User: A histidine on a loop of the target, a DUF2293 domain-containing protein from Pseudovibrio, lies against the first helix of a 63-residue minibinder.

Target: MATKRQRDMATALATLLPHVPYADAQDIKEMANAHHLRHLPPAISLKLCALTHVRHNYTDYDTLMDEGMDRDAARYCVLPEMLDVLDQWGMLITEDELMTDKGQEPLAPNKSC

Starting binder: QEEEEEEEEEEIERWLAFAIRLAANNGMSFADALKQIIEQAEESGASPDTIQSLIEPLEFILD

The two are predicted to dock like this:
């Protein structure tokens, strides 16, 4: 029987990444359920894990780091590749949001909430 | 003892919620906001276990 967090995680994943491939979705969920992320709301942890997953698995980020590139430069360098993948997966994120690395806070519908 | 663990987890969740709000309100990265929140928690006398629980997600983000 699924726990509340597992149900919230599944709901948040379907909302955040409606077109993510199944294997990637499973990897992202597993990462978001790690004990070091257990205190974050499911939507926040999934967004962080999705970005980490794409950066390491769908860009040259790890290769750039192994070659000695500065980490901030490498993170900047792979942003267009990340945006392309995340857009294909249906994540509503802008290049500006990726460039600022805001921790993927949900876009608030209004600021009074 | 179970009450102490629940109170600590609630405290950790409050600090993390504050970091999330700080990042959103100031247009800063969550990592930078979390660094500031960790400093504030240390200044406020938060337990070492609480501080470590805030550091773990920061290390994940910076990886």
């Amino acid at each position: 029987m699924a726990t509340k967090r597992q149900r919230d995680m599944a709901t948040a994943l379907a909302t955040l990444l409606p077109h993510v491939p199944y294997a990637d979705a499973q990897d992202i969920k597993e990462m978001a359920n790690a004990h070091h992320l257990r205190h974050l709301p499911p939507a926040i942890s999934l967004k962080l894990c999705a970005l980490t997953h794409v950066r390491h698995n769908y860009t040259d980020y790890d290769t750039l780091m192994d070659e000695g590139m500065d980490r901030d430069a490498a993170r900047y360098c792979v942003l267009p590749e990340m945006l392309d993948v995340l857009d294909q997966w249906g994540m509503l994120i802008t290049e500006d949001e990726l460039m600022t690395d805001k921790g993927q806070e949900p876009l608030a519908p209004n600021k009074s909430c | 003892q179970e009450e102490e663990e629940e109170e600590e987890e609630e405290e950790i969740e409050r600090w993390l919620a504050f970091a999330i709000r700080l990042a959103a309100n100031n247009g800063m990265s969550f990592a930078d906001a979390l660094k500031q929140i960790i400093e504030q928690a240390e200044e406020s006398g938060a337990s070492p276990d609480t501080i470590q629980s805030l550091i773990e997600p920061l290390e994940f983000i910076l990886d």

How do they meet?

Expert: Structures and outcomes here are all computed, with a prediction rather than an assay behind each verdict. That histidine, target His39, touches binder Glu9, Ile12, Glu13 and Leu16. From binder helix 3, Phe60 nestles among target Met31, His36, Leu37, Cys49 and Thr52.

User: The first trial makes the binder edits Glu9→Asp, Glu13→Arg, Pro57→Val and Ile61→Ala. Both glutamates touch target His39; in helix 3, Pro57 grazes target His36 and Leu37, and Ile61 meets target Leu48. What happens?

Expert: Predicted binding is stronger, and this becomes the baseline. Asp9 and Arg13 stay against target His39, with Asp9 adding a hydrogen bond. Val57 reaches target Leu40, and binder Phe60 gains target Leu48 as Ala61 recedes from it. Removing proline may also steady the helix, but no edit is isolated.

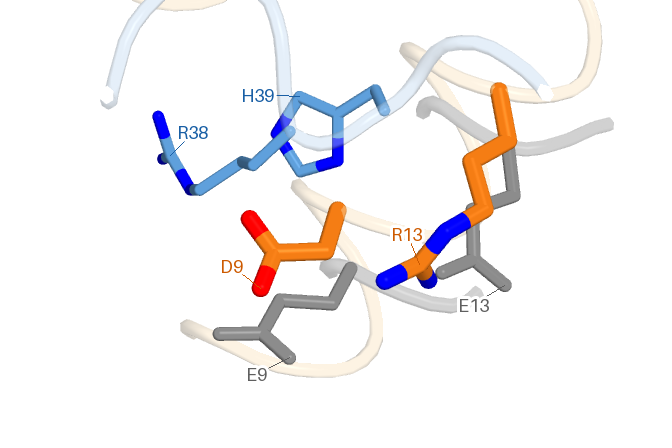
Glu9→Asp and Glu13→Arg by target Arg38 and His39, with old side chains gray, new ones orange and target residues blue. In every panel, a dashed line is a polar contact in that particular model; some don't hold up in repeat predictions, and the text doesn't count them.

User: Next come Ser53→Ala and Asp63→Ser. Ser53 in helix 3 has no lasting contact, while terminal Asp63 hydrogen-bonds to target His56 through backbone and side chain.

Expert: The design is predicted to bind far more tightly, and both edits carry forward. The backbone of Ser63 bonds to target His56 and Tyr61. Serine may seat the tail better, or alanine may stabilize the helix.

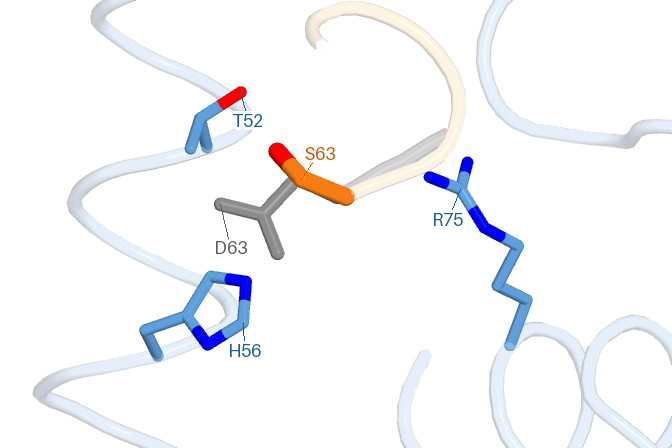
Asp63→Ser near target Thr52, His56 and Arg75.

User: What about Arg13→His, Glu56→Lys, Phe60→Leu and Ser63→Ala? Arg13 touches target His39, Glu56 in helix 3 touches target His36, Phe60 fills its pocket, and Ser63 holds target His56 and Tyr61.

Expert: This scores far below the baseline and is dropped. No reliable bound arrangement emerges. Leucine might underfill the pocket, though any of the edits could contribute.

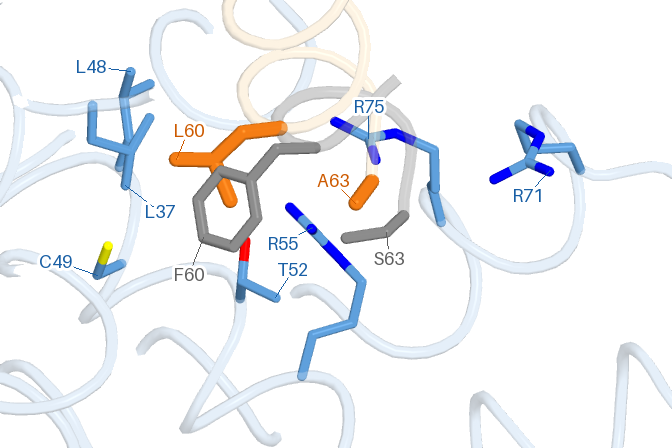
Phe60→Leu and Ser63→Ala with target Leu37, Leu48, Cys49 and Arg75.

User: And Leu16→Met with Leu62→Phe? Leu16 lies against target His39 and Leu40; Leu62, ending helix 3, bonds through its backbone to target Arg71 and Arg75.

Expert: Computed binding goes down, so both leucines stay. Met16 keeps only target Leu40, and Phe62 leans on target Arg75 without the backbone bonds. These losses probably outweigh a new contact between binder Val57 and target Leu37.

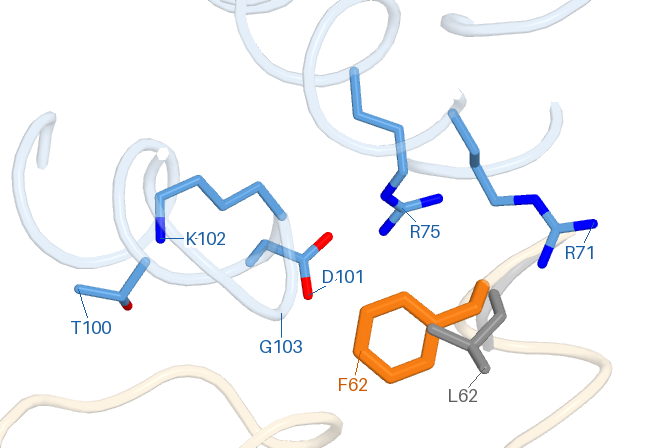
Leu62→Phe near target Arg71, Arg75 and Asp101.

User: Take Ile20→Val, Asp32→Gln and Glu56→Ile. Ile20 in helix 1 rests on target Pro41 and Ile44, Asp32 in helix 2 brushes target Thr100 and Asp101, and Glu56 meets target His36.

Expert: Predicted binding is much weaker, and the baseline stands. The binder sits differently: Val20 grazes target Leu98, Ile56 meets target Leu37 and Leu40, and Gln32 has no steady partner. Trimming one hydrophobic side chain while adding another may encourage the shift.

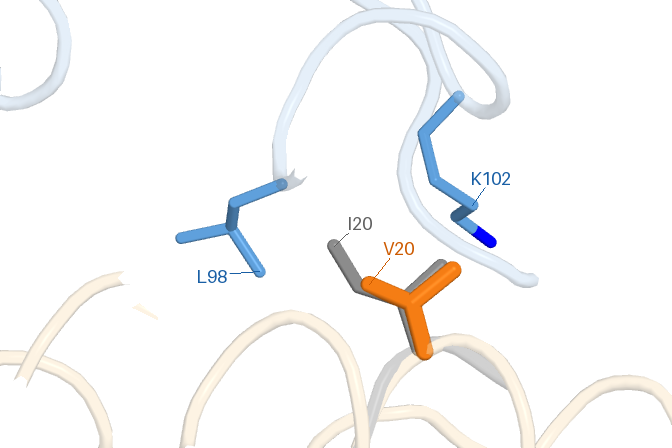
Ile20→Val near target Leu98 and Lys102, with the old binder laid onto the new pose.

User: How do Met28→Ile and Gln40→Glu fare? Loop residue Met28 skims target Lys102, and Gln40 in helix 2 has no steady contact.

Expert: They score about level with the baseline and are not kept. Ile28 only brushes target Asp96, Glu97 and Lys102, and Glu40 remains unengaged, suggesting that both positions are peripheral.

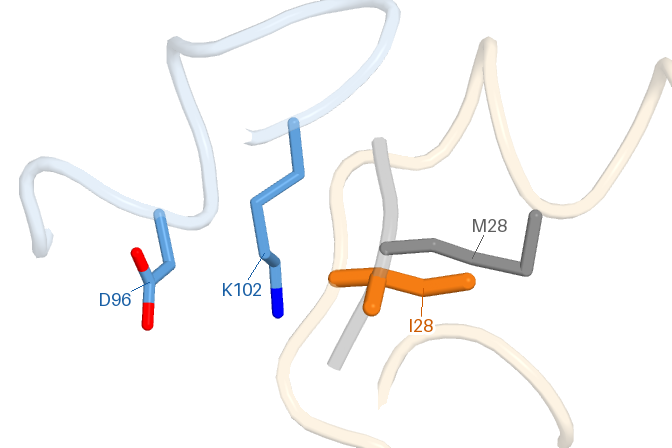
Met28→Ile near target Asp96 and Lys102.

User: What of Met28→Val and Glu56→Arg, where the old residues skim target Lys102 and rest on target His36, respectively?

Expert: Computed binding hardly moves, leaving the baseline in place. Val28 settles against target Lys102 while Arg56 loosens from target His36. The changes may cancel, or both may matter little.

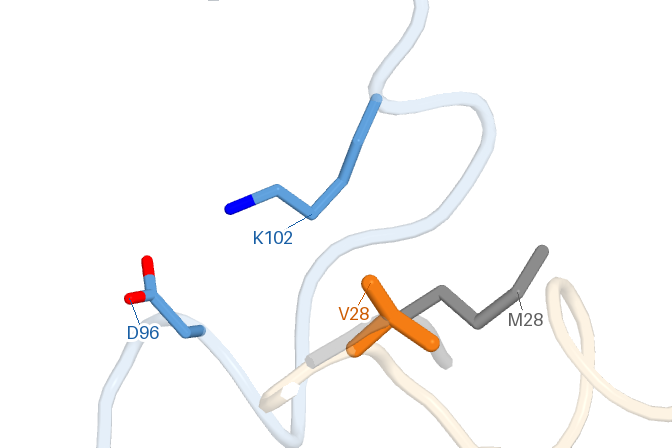
Met28→Val near target Asp96 and Lys102.

User: Now Asp9→Phe and Asp32→Glu. Asp9 hydrogen-bonds to target His39, and Asp32 lightly touches target Thr100 and Asp101.

Expert: This variant is predicted to bind more weakly and is set aside. Phe9 touches target His39 without the hydrogen bond, and Glu32 brings its negative charge close to target Asp101. Either could explain the decline.

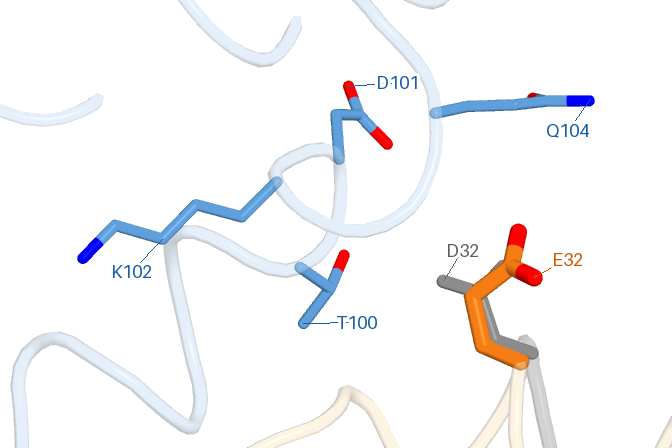
Asp32→Glu near target Thr100, Asp101 and Lys102.

User: And Phe30→Tyr with Ala61→Gly? Phe30 in helix 2 contacts target Leu48; in the baseline, the backbone of Ala61 bonds to target Arg75.

Expert: Computed binding falls sharply, and neither edit is kept. The binder cannot be placed with confidence. Glycine may fray helix 3, or tyrosine's hydroxyl may fit poorly.

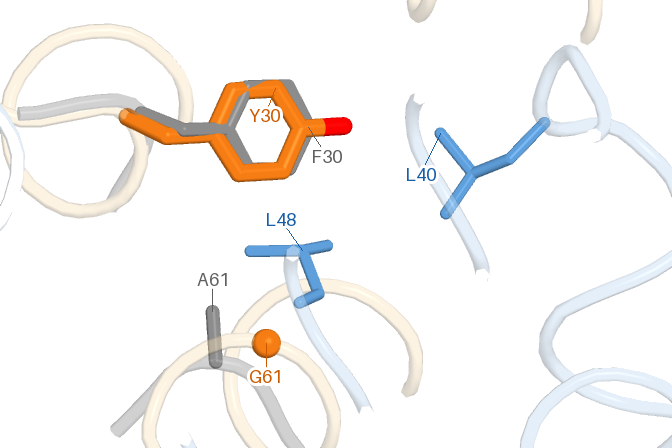
Phe30→Tyr and Ala61→Gly, laid onto the earlier design's pose, near target Leu40 and Leu48.

User: Asp9→His and Ile12→Tyr both replace residues touching target His39. What follows?

Expert: Predicted binding is far weaker, so the baseline holds. There is no dependable pose to inspect, but the larger rings could crowd the target's histidine loop.

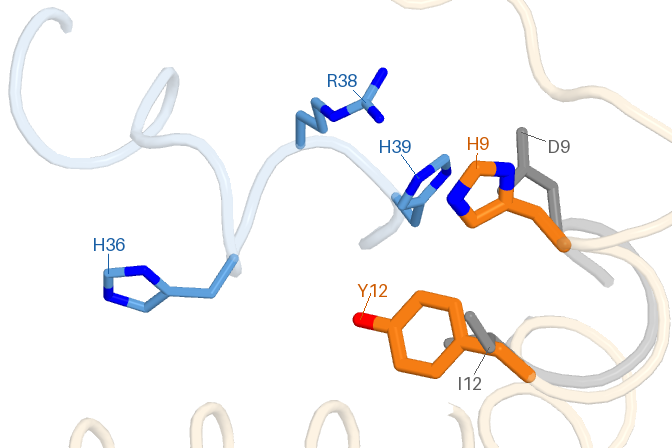
Ile12→Tyr and Asp9→His by target His36, Arg38 and His39.

User: Consider Arg13→Ile and Ser63→Thr. Arg13 lies on target His39, and Ser63 has its backbone bonds to target His56 and Tyr61.

Expert: The pair scores far below the baseline and is discarded. Ile13 still touches target His39, but Thr63 loses the bonds and merely grazes its surroundings. Its branched side chain may unseat the tail, although losing arginine could also matter.

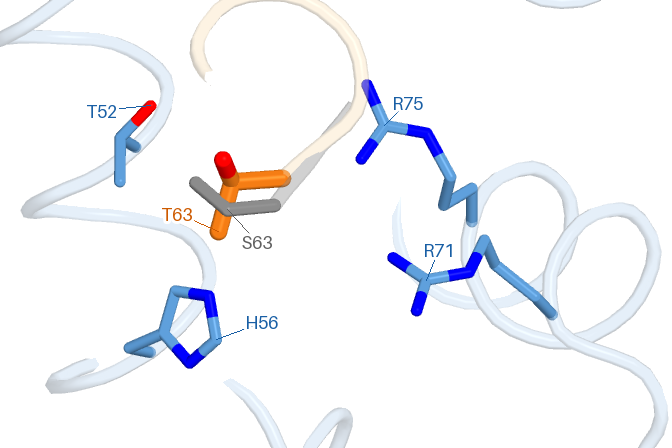
Ser63→Thr near target Thr52, His56, Arg71 and Arg75.

User: What about Glu2→Pro in helix 1 and Thr50→Val in helix 3? Neither old residue steadily touches the target.

Expert: Computed binding goes up, making this the baseline. Neither new residue engages the target, and binder Ser63 loses its bond to target Tyr61, so the contacts do not explain the gain.

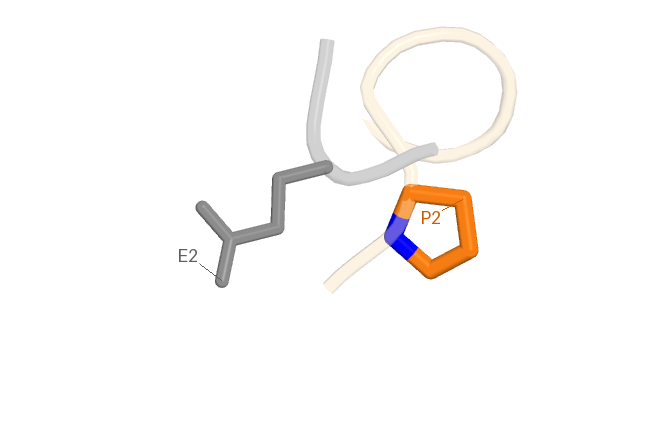
Glu2→Pro, with no target residue close enough to draw.

User: Next are Asp9→Tyr, Leu16→Asn, Ala61→Glu and Ser63→Tyr. Asp9 bonds to target His39, Leu16 touches target His39 and Leu40, and the backbones of Ala61 and Ser63 bond to target Arg75 and His56, respectively.

Expert: The design is predicted to bind much more weakly and is dropped. Tyr9 loses the hydrogen bond, Asn16 retains only target Leu40, and Glu61 keeps its backbone bond. Tyr63 lies on target Thr52 and His56, its backbone bonding to target Arg75. Target His36 trades binder Phe60 for Glu56. A looser hold on the histidine loop may be responsible.

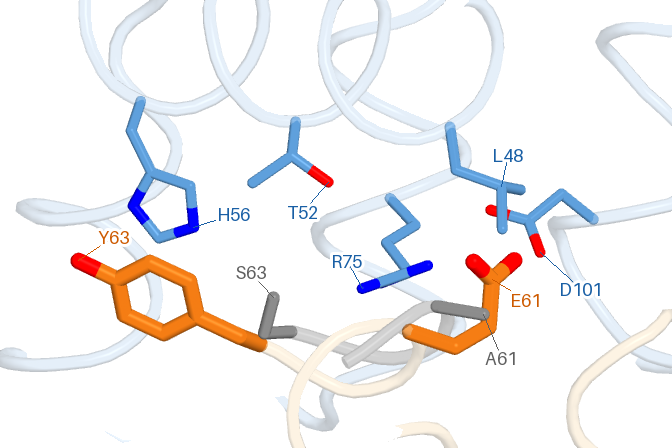
Ser63→Tyr and Ala61→Glu near target Leu48, Thr52, His56 and Arg75.

User: And Glu5→Gln with Asp32→Thr? Glu5 in helix 1 has no regular partner; Asp32 now rests on target Thr100 and Asp101 and bonds to the target backbone at Asp101 and Lys102.

Expert: Predicted binding is essentially unchanged, as is the baseline. Gln5 stays free, and Thr32 hydrogen-bonds to target Asp101, so a small polar substitute seems adequate.

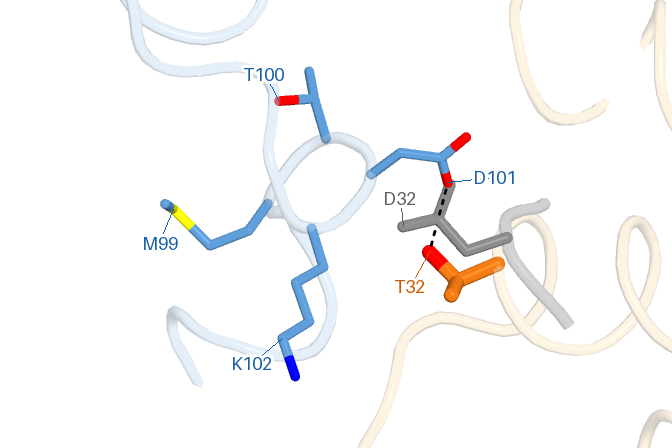
Asp32→Thr near target Thr100, Asp101 and Lys102.

User: What happens with Phe30→Trp, Asp32→Phe and Leu62→Asp? Phe30 touches target Leu48, Asp32 holds the stretch around target Asp101, and Leu62 makes backbone bonds to target Arg71 and Arg75.

Expert: Computed binding drops steeply, and nothing carries forward. Trp30 keeps target Leu48, Phe32 disengages, and binder Ile20 loses target Pro41. Asp62 exchanges its backbone bonds for a salt bridge to target Arg71, which apparently cannot offset the losses.

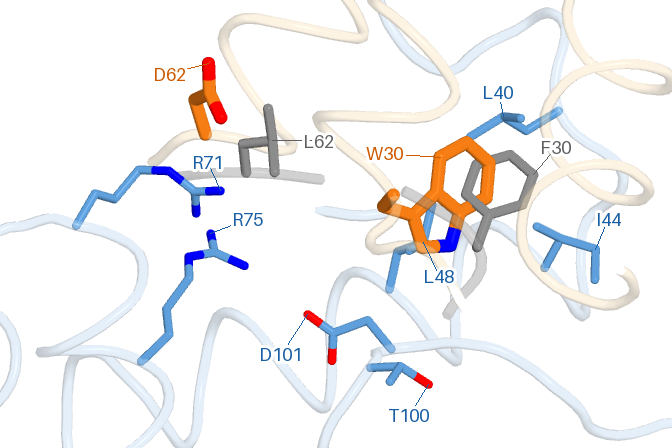
Leu62→Asp and Phe30→Trp with target Leu48, Arg71 and Arg75.

User: Then Ile12→His, Phe60→Trp, Leu62→Glu and Ser63→Leu? Ile12 touches target His39, Phe60 occupies its pocket, Leu62 bonds to target Arg71 and Arg75, and Ser63 to target His56.

Expert: This scores far below the baseline, which stays. His12 and Leu63 preserve the old contacts, but Trp60 loses target Thr52, Glu62 loses target Arg75, and binder Ile20 leaves target Pro41. Tryptophan may be too large to sit as phenylalanine does, though its effect is not isolated.

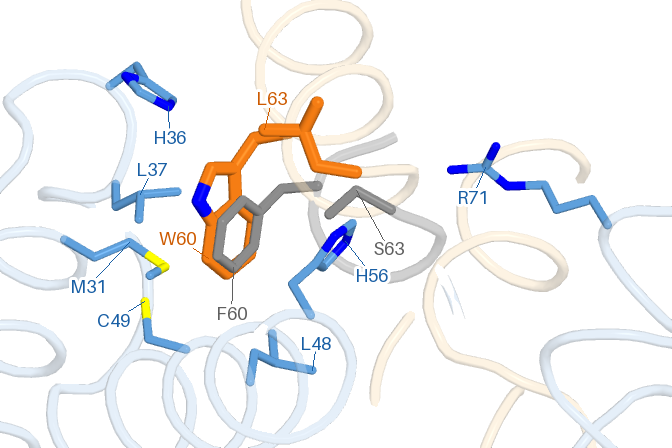
Phe60→Trp and Ser63→Leu with target Met31, His36, Leu48 and His56.

User: How about Phe30→Asp and Glu56→His? Phe30 rests on target Leu48, and Glu56 now only grazes target His36.

Expert: Predicted binding is about the same, and the edits are not adopted. His56 still grazes, while Asp30 touches target Leu48 and forms a salt bridge with target Lys47. That bridge may compensate for losing both the ring and the bond from binder Ala61 to target Arg75.

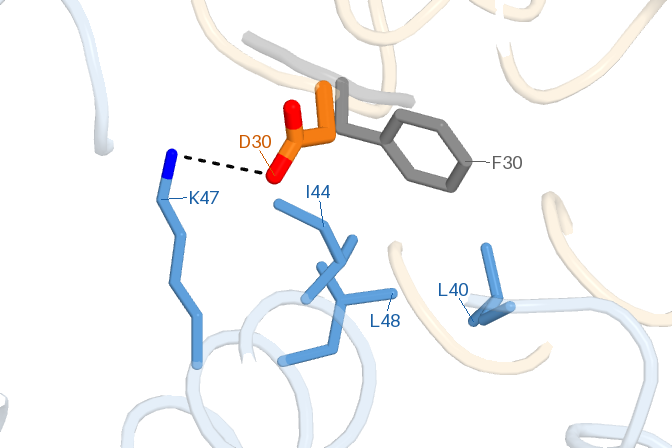
Phe30→Asp near target Leu40, Ile44, Lys47 and Leu48.

User: And Gln1→Ser, Glu8→Asp and Ile12→Ser? Terminal Gln1 and Glu8 in helix 1 lack steady contacts, while Ile12 touches target His39.

Expert: The variant is predicted to bind more tightly and becomes the baseline. Ser1 and Asp8 remain free, Ser12 still meets target His39, and binder Asp9 loses its hydrogen bond there. A smaller residue might ease crowding, but the contacts offer no clear explanation.

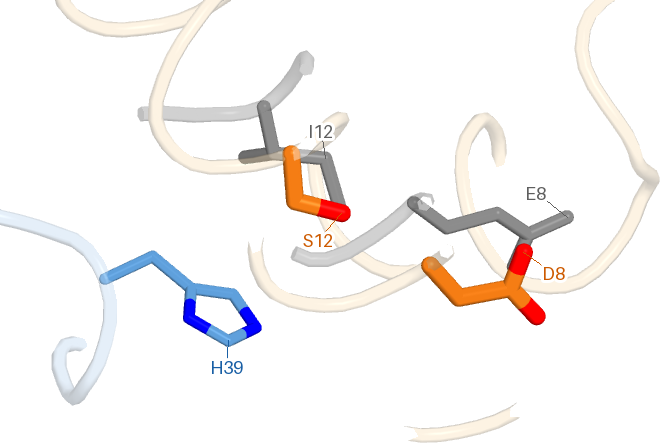
Ile12→Ser and Glu8→Asp with target His39.

User: Which design is best overall, and what does this target want?

Expert: That latest baseline is best, with a confidently modelled interface and far stronger predicted binding than the start. It carries Gln1→Ser, Glu2→Pro, Glu8→Asp, Glu9→Asp, Ile12→Ser, Glu13→Arg, Thr50→Val, Ser53→Ala, Pro57→Val, Ile61→Ala and Asp63→Ser.

Final binder: SPEEEEEDDEESRRWLAFAIRLAANNGMSFADALKQIIEQAEESGASPDVIQALIEVLEFALS

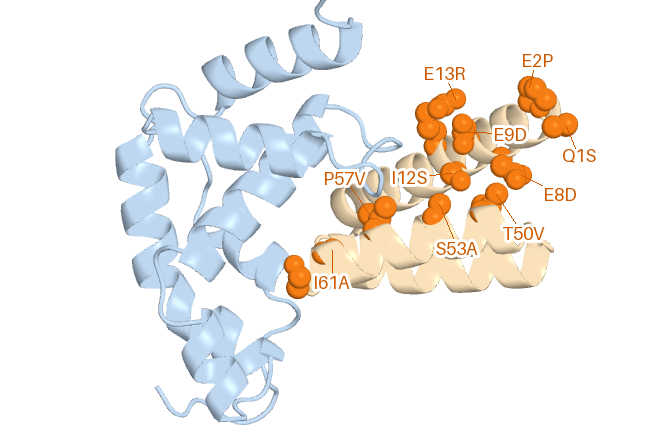
The final complex, with the target pale blue, the binder pale orange and side chains that differ from the start as orange spheres.

Because the edits come in groups, preferences at single positions are inferences. The predictions favor binder Phe60 in the largely hydrophobic pocket of target Met31, His36, Leu37, Leu48, Cys49 and Thr52. Beyond it, they favor binder Ala61, Leu62 and Ser63, whose backbones end up bonded to target Arg71 and Arg75. Around target His39, they favor small polar Asp9 and Ser12 alongside the longer Arg13 and Leu16, with hydrophobic Ile20 covering target Pro41 and Ile44. Binder Ser29 and Phe30 touch target Asp101 and Leu48, respectively, though position 30 also appears to accept a salt-bridging aspartate.

The predictions argue against rings at binder positions 9 and 12, leucine or tryptophan at 60, aromatic or acidic residues at 62, larger side chains at 32, and replacing Ser63.